# Reading a minibinder's interface with RNA polymerase subunit omega

The target is DNA-directed RNA polymerase subunit omega from Bacilli: MLKPSIDSLLKEVPSKYSLVILASKRAHELDEGVQPTVESFDSVKSVGRALEEIEAGTVISDPNPEEKRERLRIEREERKRQREQEQKELENRLRDEKN

The starting minibinder has 71 residues: SEEMIREYQAAFRELKKAVKGGKELLKKLKRLERLAKKNPEIGMMVAFAKKAGMDPDIIIEAMEEIADLMQ

The predicted pose of the binder on its target:
Amino acid sequence: MLKPSIDSLLKEVPSKYSLVILASKRAHELDEGVQPTVESFDSVKSVGRALEEIEAGTVISDPNPEEKRERLRIEREERKRQREQEQKELENRLRDEKN
Amino acid sequence: SEEMIREYQAAFRELKKAVKGGKELLKKLKRLERLAKKNPEIGMMVAFAKKAGMDPDIIIEAMEEIADLMQ
Repeated sequence: MLKPSIDSLLKEVPSKYSLVILASKRAHELDEGVQPTVESFDSVKSVGRALEEIEAGTVISDPNPEEKRERLRIEREERKRQREQEQKELENRLRDEKN
Repeated sequence: SEEMIREYQAAFRELKKAVKGGKELLKKLKRLERLAKKNPEIGMMVAFAKKAGMDPDIIIEAMEEIADLMQ
């Protein structure tokens, strides 16, 4: 049986971390008995089934993936600002040490 | 970043408690711990799963399946 392609999956979900989160959430929903979005699965495991749905482009288990993406984007921006602030603090410490 | 490490360690302890079965799951959790030291985004995924009330086995299984696909 053909496994889902990582290239196809990354076209649907551009980040491997988002892919893990989406696949996990969908597998959890399938375990709870939520109706599948495809007629049949090749995998017997819920995670494999979730990946089959994601590759098919039929995953609608979270209609607000943009909200998760926005949260991650804000968090990345905060980390970037923290790195810039750490760089500034390092520069200030170097100036203080010159005295 | 110290809070992220603390949240990862707390999530790891909770995962161990929730998974009472297996030495195999403990091995998988130790692999996750090593990866999280190298990659803070893994710690965030574990924290997300805890907030969402997901079974930790599902997260570990998803990471392994996707890692296998990347190889």

The site is mostly helical. Binder helix 3 lies against target Tyr17, Val20 and Ile21, and the following loop meets target Ser24 and Lys25. Helix 4 covers a broad patch that includes target Ile6, Leu19, Val20, His28 and Val47.

All structures and mutation effects here are inferred by computation, not measured. Each candidate is built on and compared with the template, the best design so far. Residues belong to the binder unless marked as the target's.

## Helix 4, the preceding loop and position 41

Q: Would you expect Gly53→Leu with Leu69→Tyr to destabilise the binder–target complex?

A: Yes, it is likely destabilised severely. In the template, loop residue Gly53 grazes target His28, and Leu69 in helix 4 rests on target Lys3 and Ile6. The candidate cannot be placed reliably, so its contacts offer no explanation.

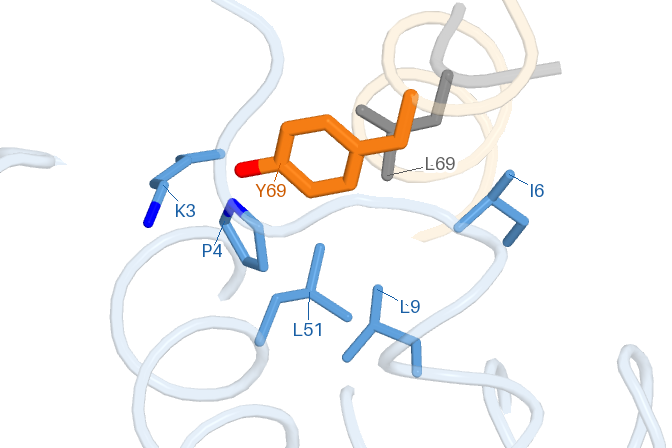
Leu69→Tyr beside target Lys3, Ile6 and Leu9, with the old side chain gray, the new one orange and target residues blue. In every panel, a dashed line is a polar contact in that particular model; the discussion ignores those that don't recur across predictions.

Q: What is the expected effect of Gly53→Leu alone on binding?

A: It is expected to diminish binding, again leaving the pose uncertain. The loop may need a backbone shape that glycine adopts more easily. The loss is smaller than with both mutations, suggesting that Tyr69 adds harm of its own.

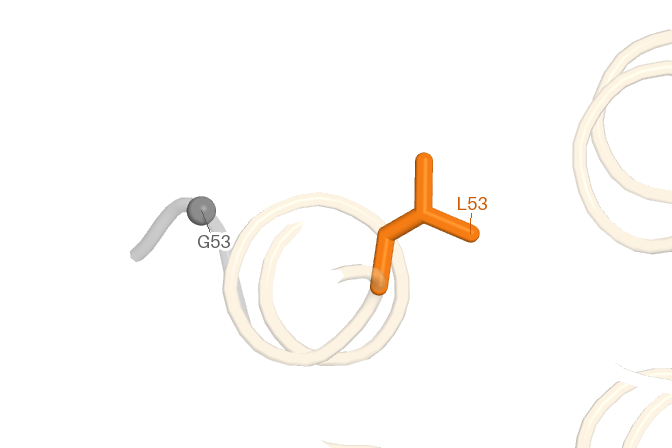
Gly53→Leu laid onto the template's pose, with no target residue near enough to draw.

Q: How does Glu41→Ile alter the way the binder recognises the target?

A: Predicted recognition is about the same, and the template stays. Either side chain at this helix 3 position leans on target Tyr17, so the contact seems not to require a charge.

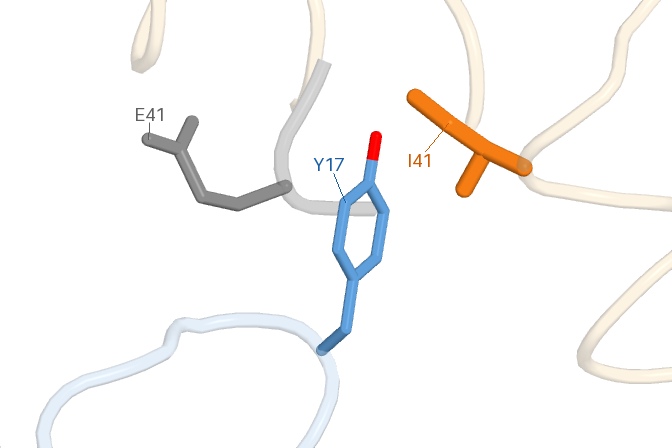
Glu41→Ile beside target Tyr17, with the old binder laid onto the new pose.

Q: Would you expect Glu41→Val with Leu69→Val to destabilise the complex?

A: Yes, it is likely destabilised. No dependable pose shows what becomes of the contacts with target Tyr17, Lys3 and Ile6. Since position 41 tolerates the similar isoleucine, shortening Leu69 is the likelier cause, though it is not tested alone.

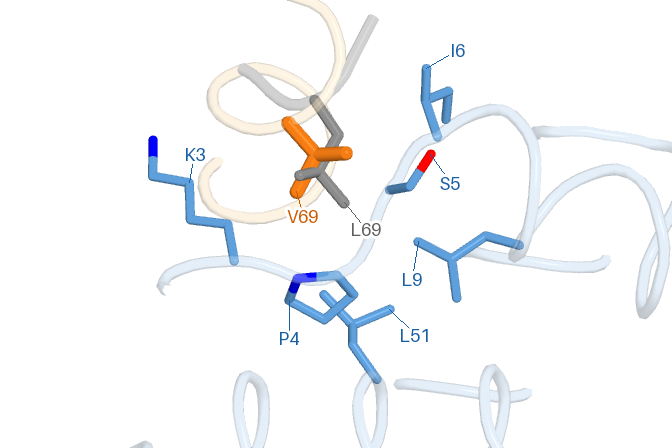
Leu69→Val near target Lys3, Pro4, Ile6 and Leu9.

Q: What should Ile59→Arg with Glu61→Ile do to binding?

A: The pair is expected to diminish binding. In the template's helix 4, Ile59 meets target Ser24 and Glu61 meets target Val47. Making the binder more positive near target Lys45 could be unfavorable, but the new pose is too uncertain to confirm this.

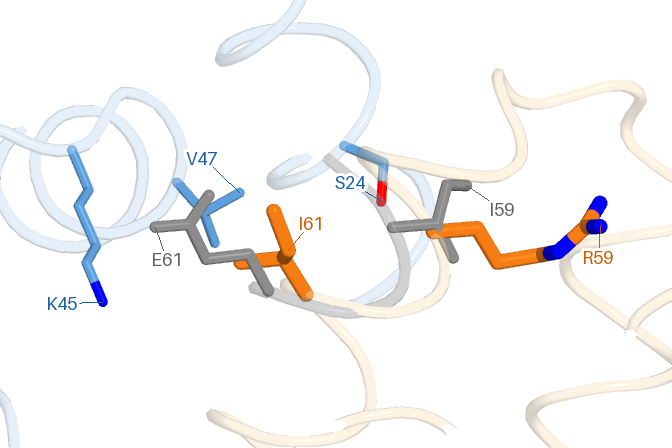
Ile59→Arg and Glu61→Ile with target Ser24, Lys45 and Val47.

Q: How do Glu41→Leu and Ile66→Val alter recognition?

A: Modelled recognition is essentially unchanged, and neither is kept. Leu41 preserves the contact with target Tyr17. In helix 4, the shorter Val66 still touches target Leu19 and Val20 but no longer reaches target Leu51, a loss that appears tolerable in this pairing.

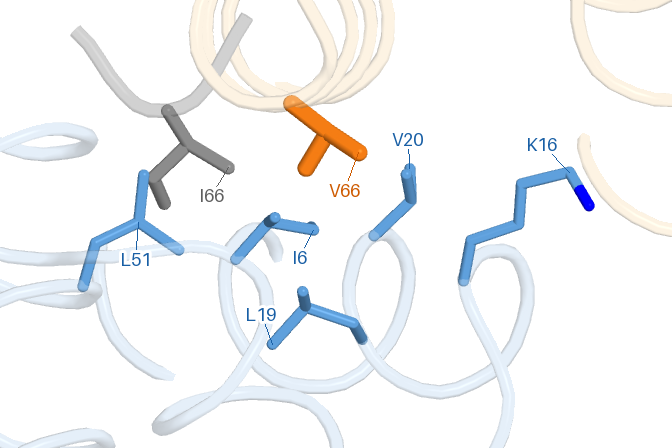
Ile66→Val among target Leu19, Val20 and Leu51.

Q: Would you expect Ile59→Trp to destabilise the complex?

A: No, it is likely stabilised greatly, and this candidate becomes the template. Ile59 sits against target Ser24, whereas Trp59 only brushes target Val20 and Ser24. The pose shifts, however: Glu41 forms a salt bridge with target Lys16 and Met44 reaches target Tyr17, while Met45 leaves target Val20. The bulky ring probably helps indirectly, by reseating the binder.

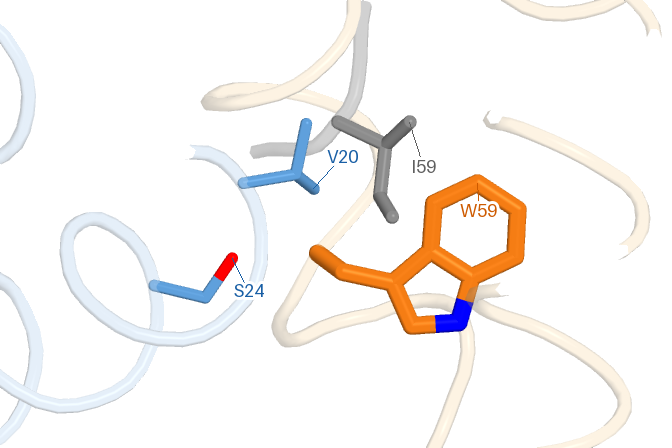
Ile59→Trp beside target Val20 and Ser24.

## Across the face of helices 3 and 4

Q: What is the expected effect of Ala52→Met with Met63→Val?

A: The pair is expected to enhance binding, and both enter the template. Ala52 in helix 3 hardly reaches target Ile21, while Met52 lies against target Ile21, Glu67 and Glu70. Val63 in helix 4 retains the contact with target Val20, which Met45 also regains. Met4 meets target Glu78, though the like-charged Glu41 now sits near that residue too. Flexible methionine plausibly fills space that alanine leaves empty, but neither mutation is isolated.

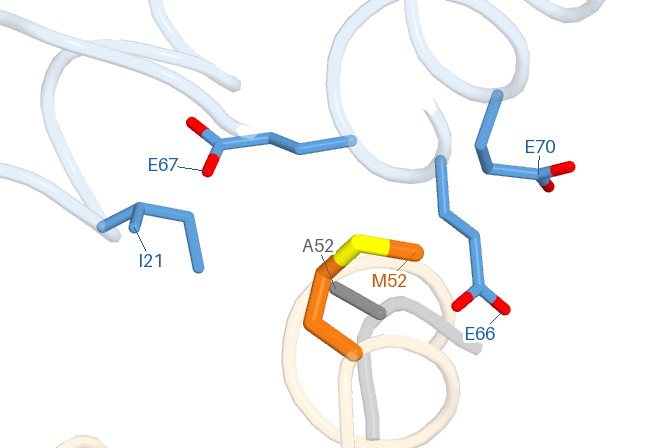
Ala52→Met with target Ile21, Glu66, Glu67 and Glu70.

Q: How do Glu41→Trp and Met70→Trp alter recognition?

A: Predicted recognition worsens. Trp41 touches target Lys16 and Tyr17 but forfeits the salt bridge. At the end of helix 4, Trp70 keeps target Ile6 and Lys16 and adds target Leu10. Elsewhere, Phe48 loses target Tyr17 and Met52 loses target Ile21, so the large rings may gain peripheral contacts at the expense of central ones.

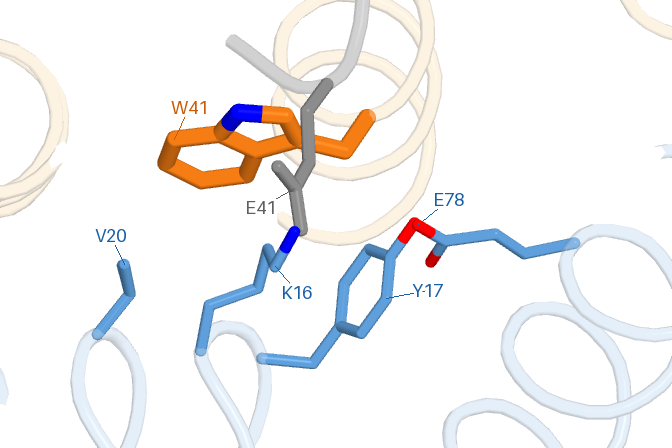
Glu41→Trp near target Lys16, Tyr17, Val20 and Glu78.

Q: Would you expect Ile58→Leu to destabilise the complex?

A: No, stability likely stays about the same, and Ile58 remains. This helix 4 residue contacts target Ser24 and His28. Leucine, equal in size but differently branched, keeps only the histidine contact, apparently at little cost.

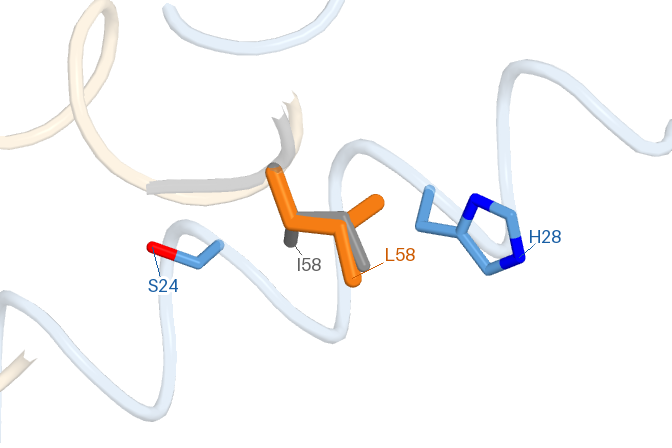
Ile58→Leu beside target Ser24 and His28.

Q: What should Trp59→Ile with Glu65→Gln do to binding?

A: The pair is expected to enhance binding, and both are carried forward. Trp59 only skims target Ser24, and the restored isoleucine has no consistent partner. In helix 4, neutral Gln65 keeps target Val47 but gives up target Leu51 and a salt bridge to target Lys3. Meanwhile Glu61 pairs with target Lys45 and Ile58 reaches target Ala27, as some other contacts lapse. This rearrangement may explain the gain, which cannot be assigned to either mutation alone.

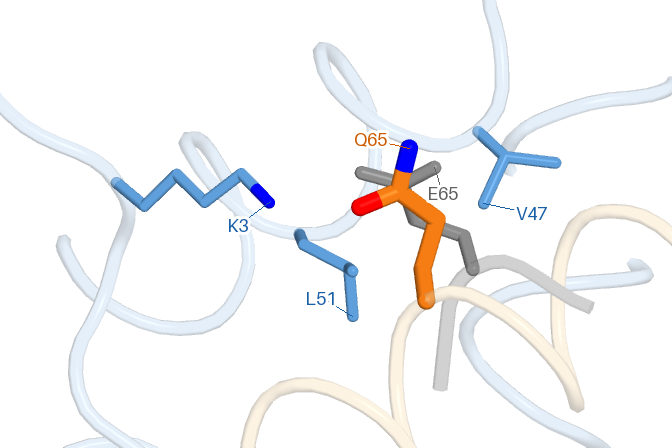
Glu65→Gln with target Lys3, Val47 and Leu51.

Q: How does Ile58→Leu alter recognition on this template?

A: Predicted recognition is again about unchanged, so the template stands. Leucine keeps target Ala27 and His28 and drops target Ser24, suggesting that either aliphatic shape serves here.

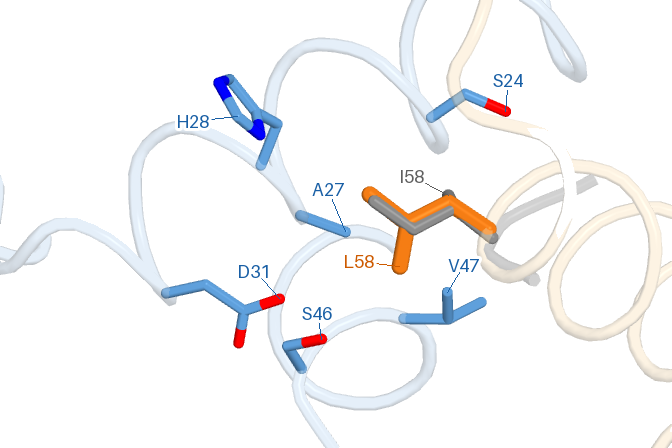
Ile58→Leu near target Ser24, Ala27, His28 and Asp31.

## Helices 1 and 3 and the neighbouring loop

Q: Would you expect Ala49→Leu with Lys51→Met to destabilise the complex?

A: Yes, it is likely destabilised severely. In helix 3, Leu49 meets target Ile21 more fully than alanine, which only grazes target Val20 and Ile21. Met51, however, loses lysine's packing and salt bridge with target Glu70 and finds no stable replacement. Glu41 also stops resting on target Lys16. The lost charge pair, crowding at position 49, or both could be responsible.

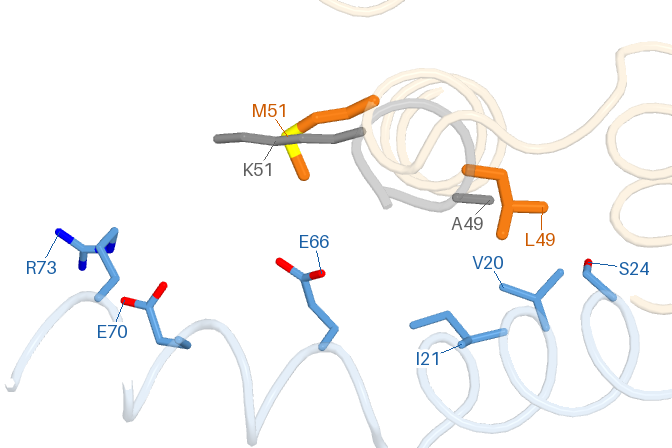
Ala49→Leu and Lys51→Met with target Val20, Ile21, Glu70 and Arg73.

Q: What is the expected effect of Phe48→Asn with Met52→Tyr?

A: The pair is expected to diminish binding. From helix 3, Phe48 spans target Tyr17, Ile21, Glu70, Arg71 and Ile74, while small, polar asparagine retains only the first. Tyr52 keeps target Ile21 but trades target Glu66, Glu67 and Glu70 for target Arg69. Losing phenylalanine's broad nonpolar surface is a plausible cause, although Tyr52 may contribute.

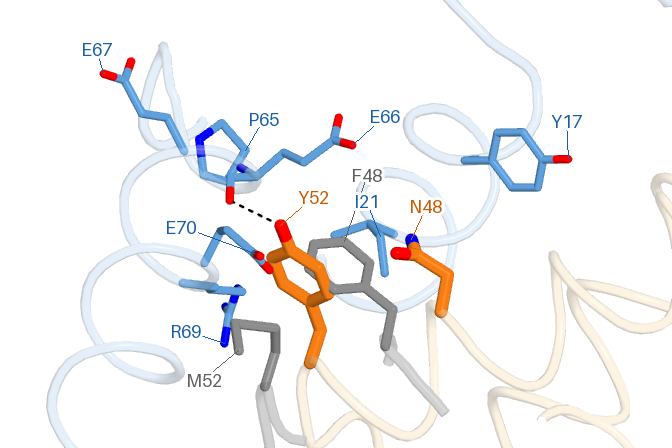
Phe48→Asn and Met52→Tyr with target Tyr17, Ile21, Arg69 and Glu70.

Q: How does Met4→Tyr alter recognition?

A: Computed recognition is much the same, and Met4 stays. Tyrosine in helix 1 keeps target Glu77 and adds target Arg81. These charged residues lie at the rim, where extra contact may bury little nonpolar surface.

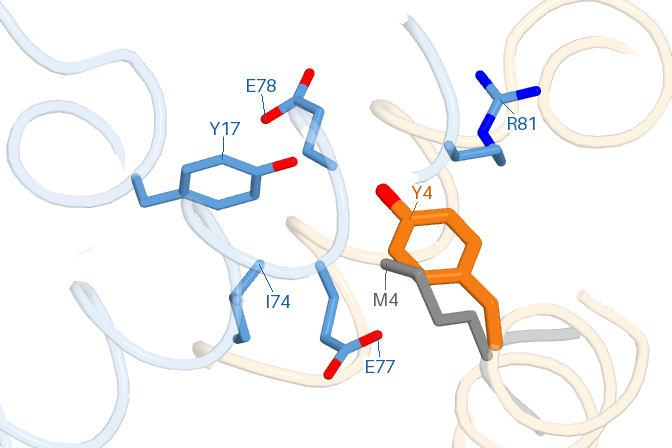
Met4→Tyr near target Ile74, Glu77, Glu78 and Arg81.

Q: Would you expect Ala49→Gly with Lys51→Glu to destabilise the complex?

A: Yes, a large destabilisation is predicted. Gly49 keeps only a faint touch on target Ile21 and may loosen the helix. Glu51 loses the salt bridge to target Glu70, which it would tend to repel, and Glu7 loses its bridge to target Arg73. Both candidates lacking Lys51 fare badly, pointing to its charge, but both also alter Ala49.

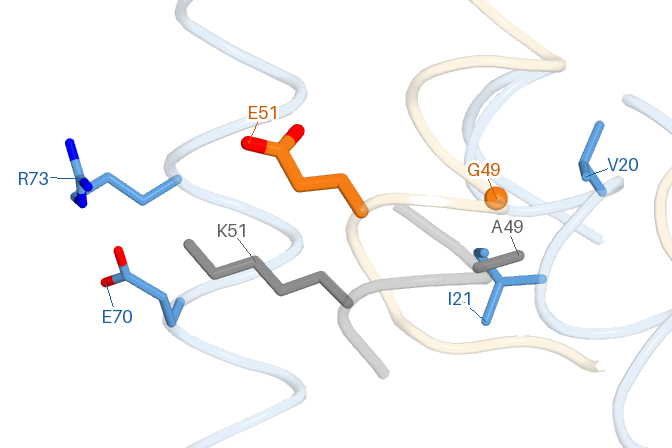
Ala49→Gly and Lys51→Glu with target Val20, Ile21, Glu70 and Arg73.

Q: What should Met4→Trp do to binding?

A: It is expected to have little effect and is not kept. Tryptophan extends the contact from target Glu77 to target Glu78 and Arg81, and Met70 regains target Lys16. However, Met44 leaves target Tyr17 and Glu61 loses its bridge to target Lys45. As with tyrosine, more rim contact brings no evident net gain.

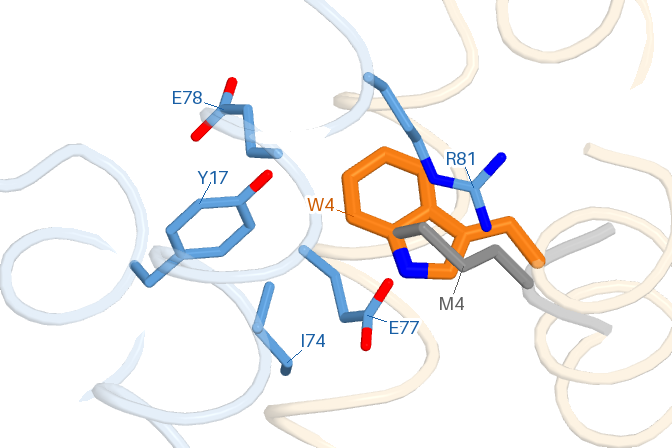
Met4→Trp near target Glu77, Glu78 and Arg81.

Q: How do Met54→Ile and Glu64→Asp alter recognition?

A: Predicted recognition is about unchanged, leaving the template in place. In the loop, Ile54 keeps target Ser24 but loses target Ile21 and Lys25. Neither acid at position 64 in helix 4 has a lasting target contact. A new salt bridge from Asp68 to target Lys3 may offset the lost packing.

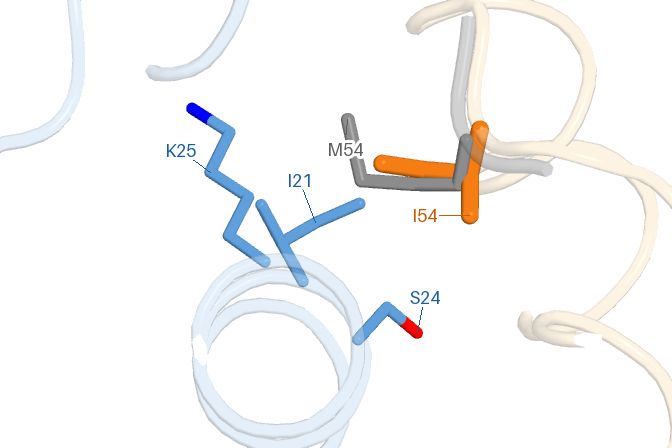
Met54→Ile beside target Ile21, Ser24 and Lys25.

## The whole interface

The best design carries Ala52→Met, Met63→Val and Glu65→Gln, and is predicted to bind far better than the start, in a confidently modelled pose.

Its sequence is: SEEMIREYQAAFRELKKAVKGGKELLKKLKRLERLAKKNPEIGMMVAFAKKMGMDPDIIIEAVEQIADLMQ

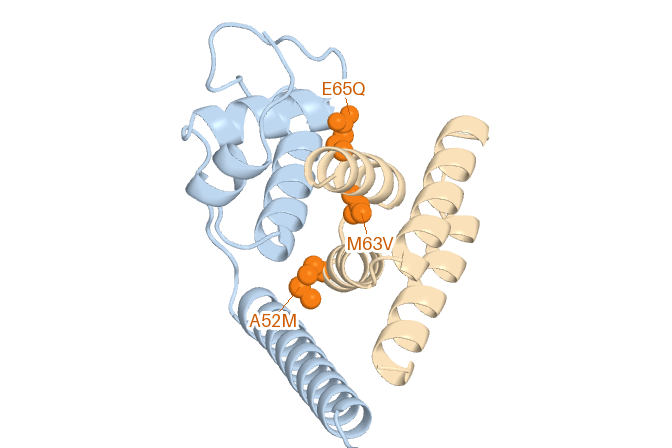
The final complex, with the target pale blue, the binder pale orange and side chains that differ from the start as orange spheres.

The predictions favor a nonpolar centre over target Tyr17, Leu19, Val20 and Ile21. Helix 3 supplies Met44, Met45, an aromatic ring at position 48 and a long, flexible side chain at 52. Helix 4 adds aliphatic residues at 58, 63, 66 and 69, with neutral Gln65 against target Val47. Around this centre, salt bridges join Lys51 to target Glu70, Glu41 to target Lys16, Glu61 to target Lys45 and Glu7 to target Arg73.

The predictions also favor keeping Gly53 over leucine. Paired mutations, whose individual effects remain uncertain, argue against replacing Ala49 and Lys51, putting asparagine at 48 with tyrosine at 52, or arginine at 59 with isoleucine at 61. They likewise disfavor tyrosine or valine at 69 and tryptophans at both 41 and 70. Larger rings at position 4 and modest nonpolar swaps at 54, 58 and 66 make little predicted difference. In these models, the target favors a closely fitted nonpolar centre ringed by complementary charges, and gains little from extra bulk at the rim.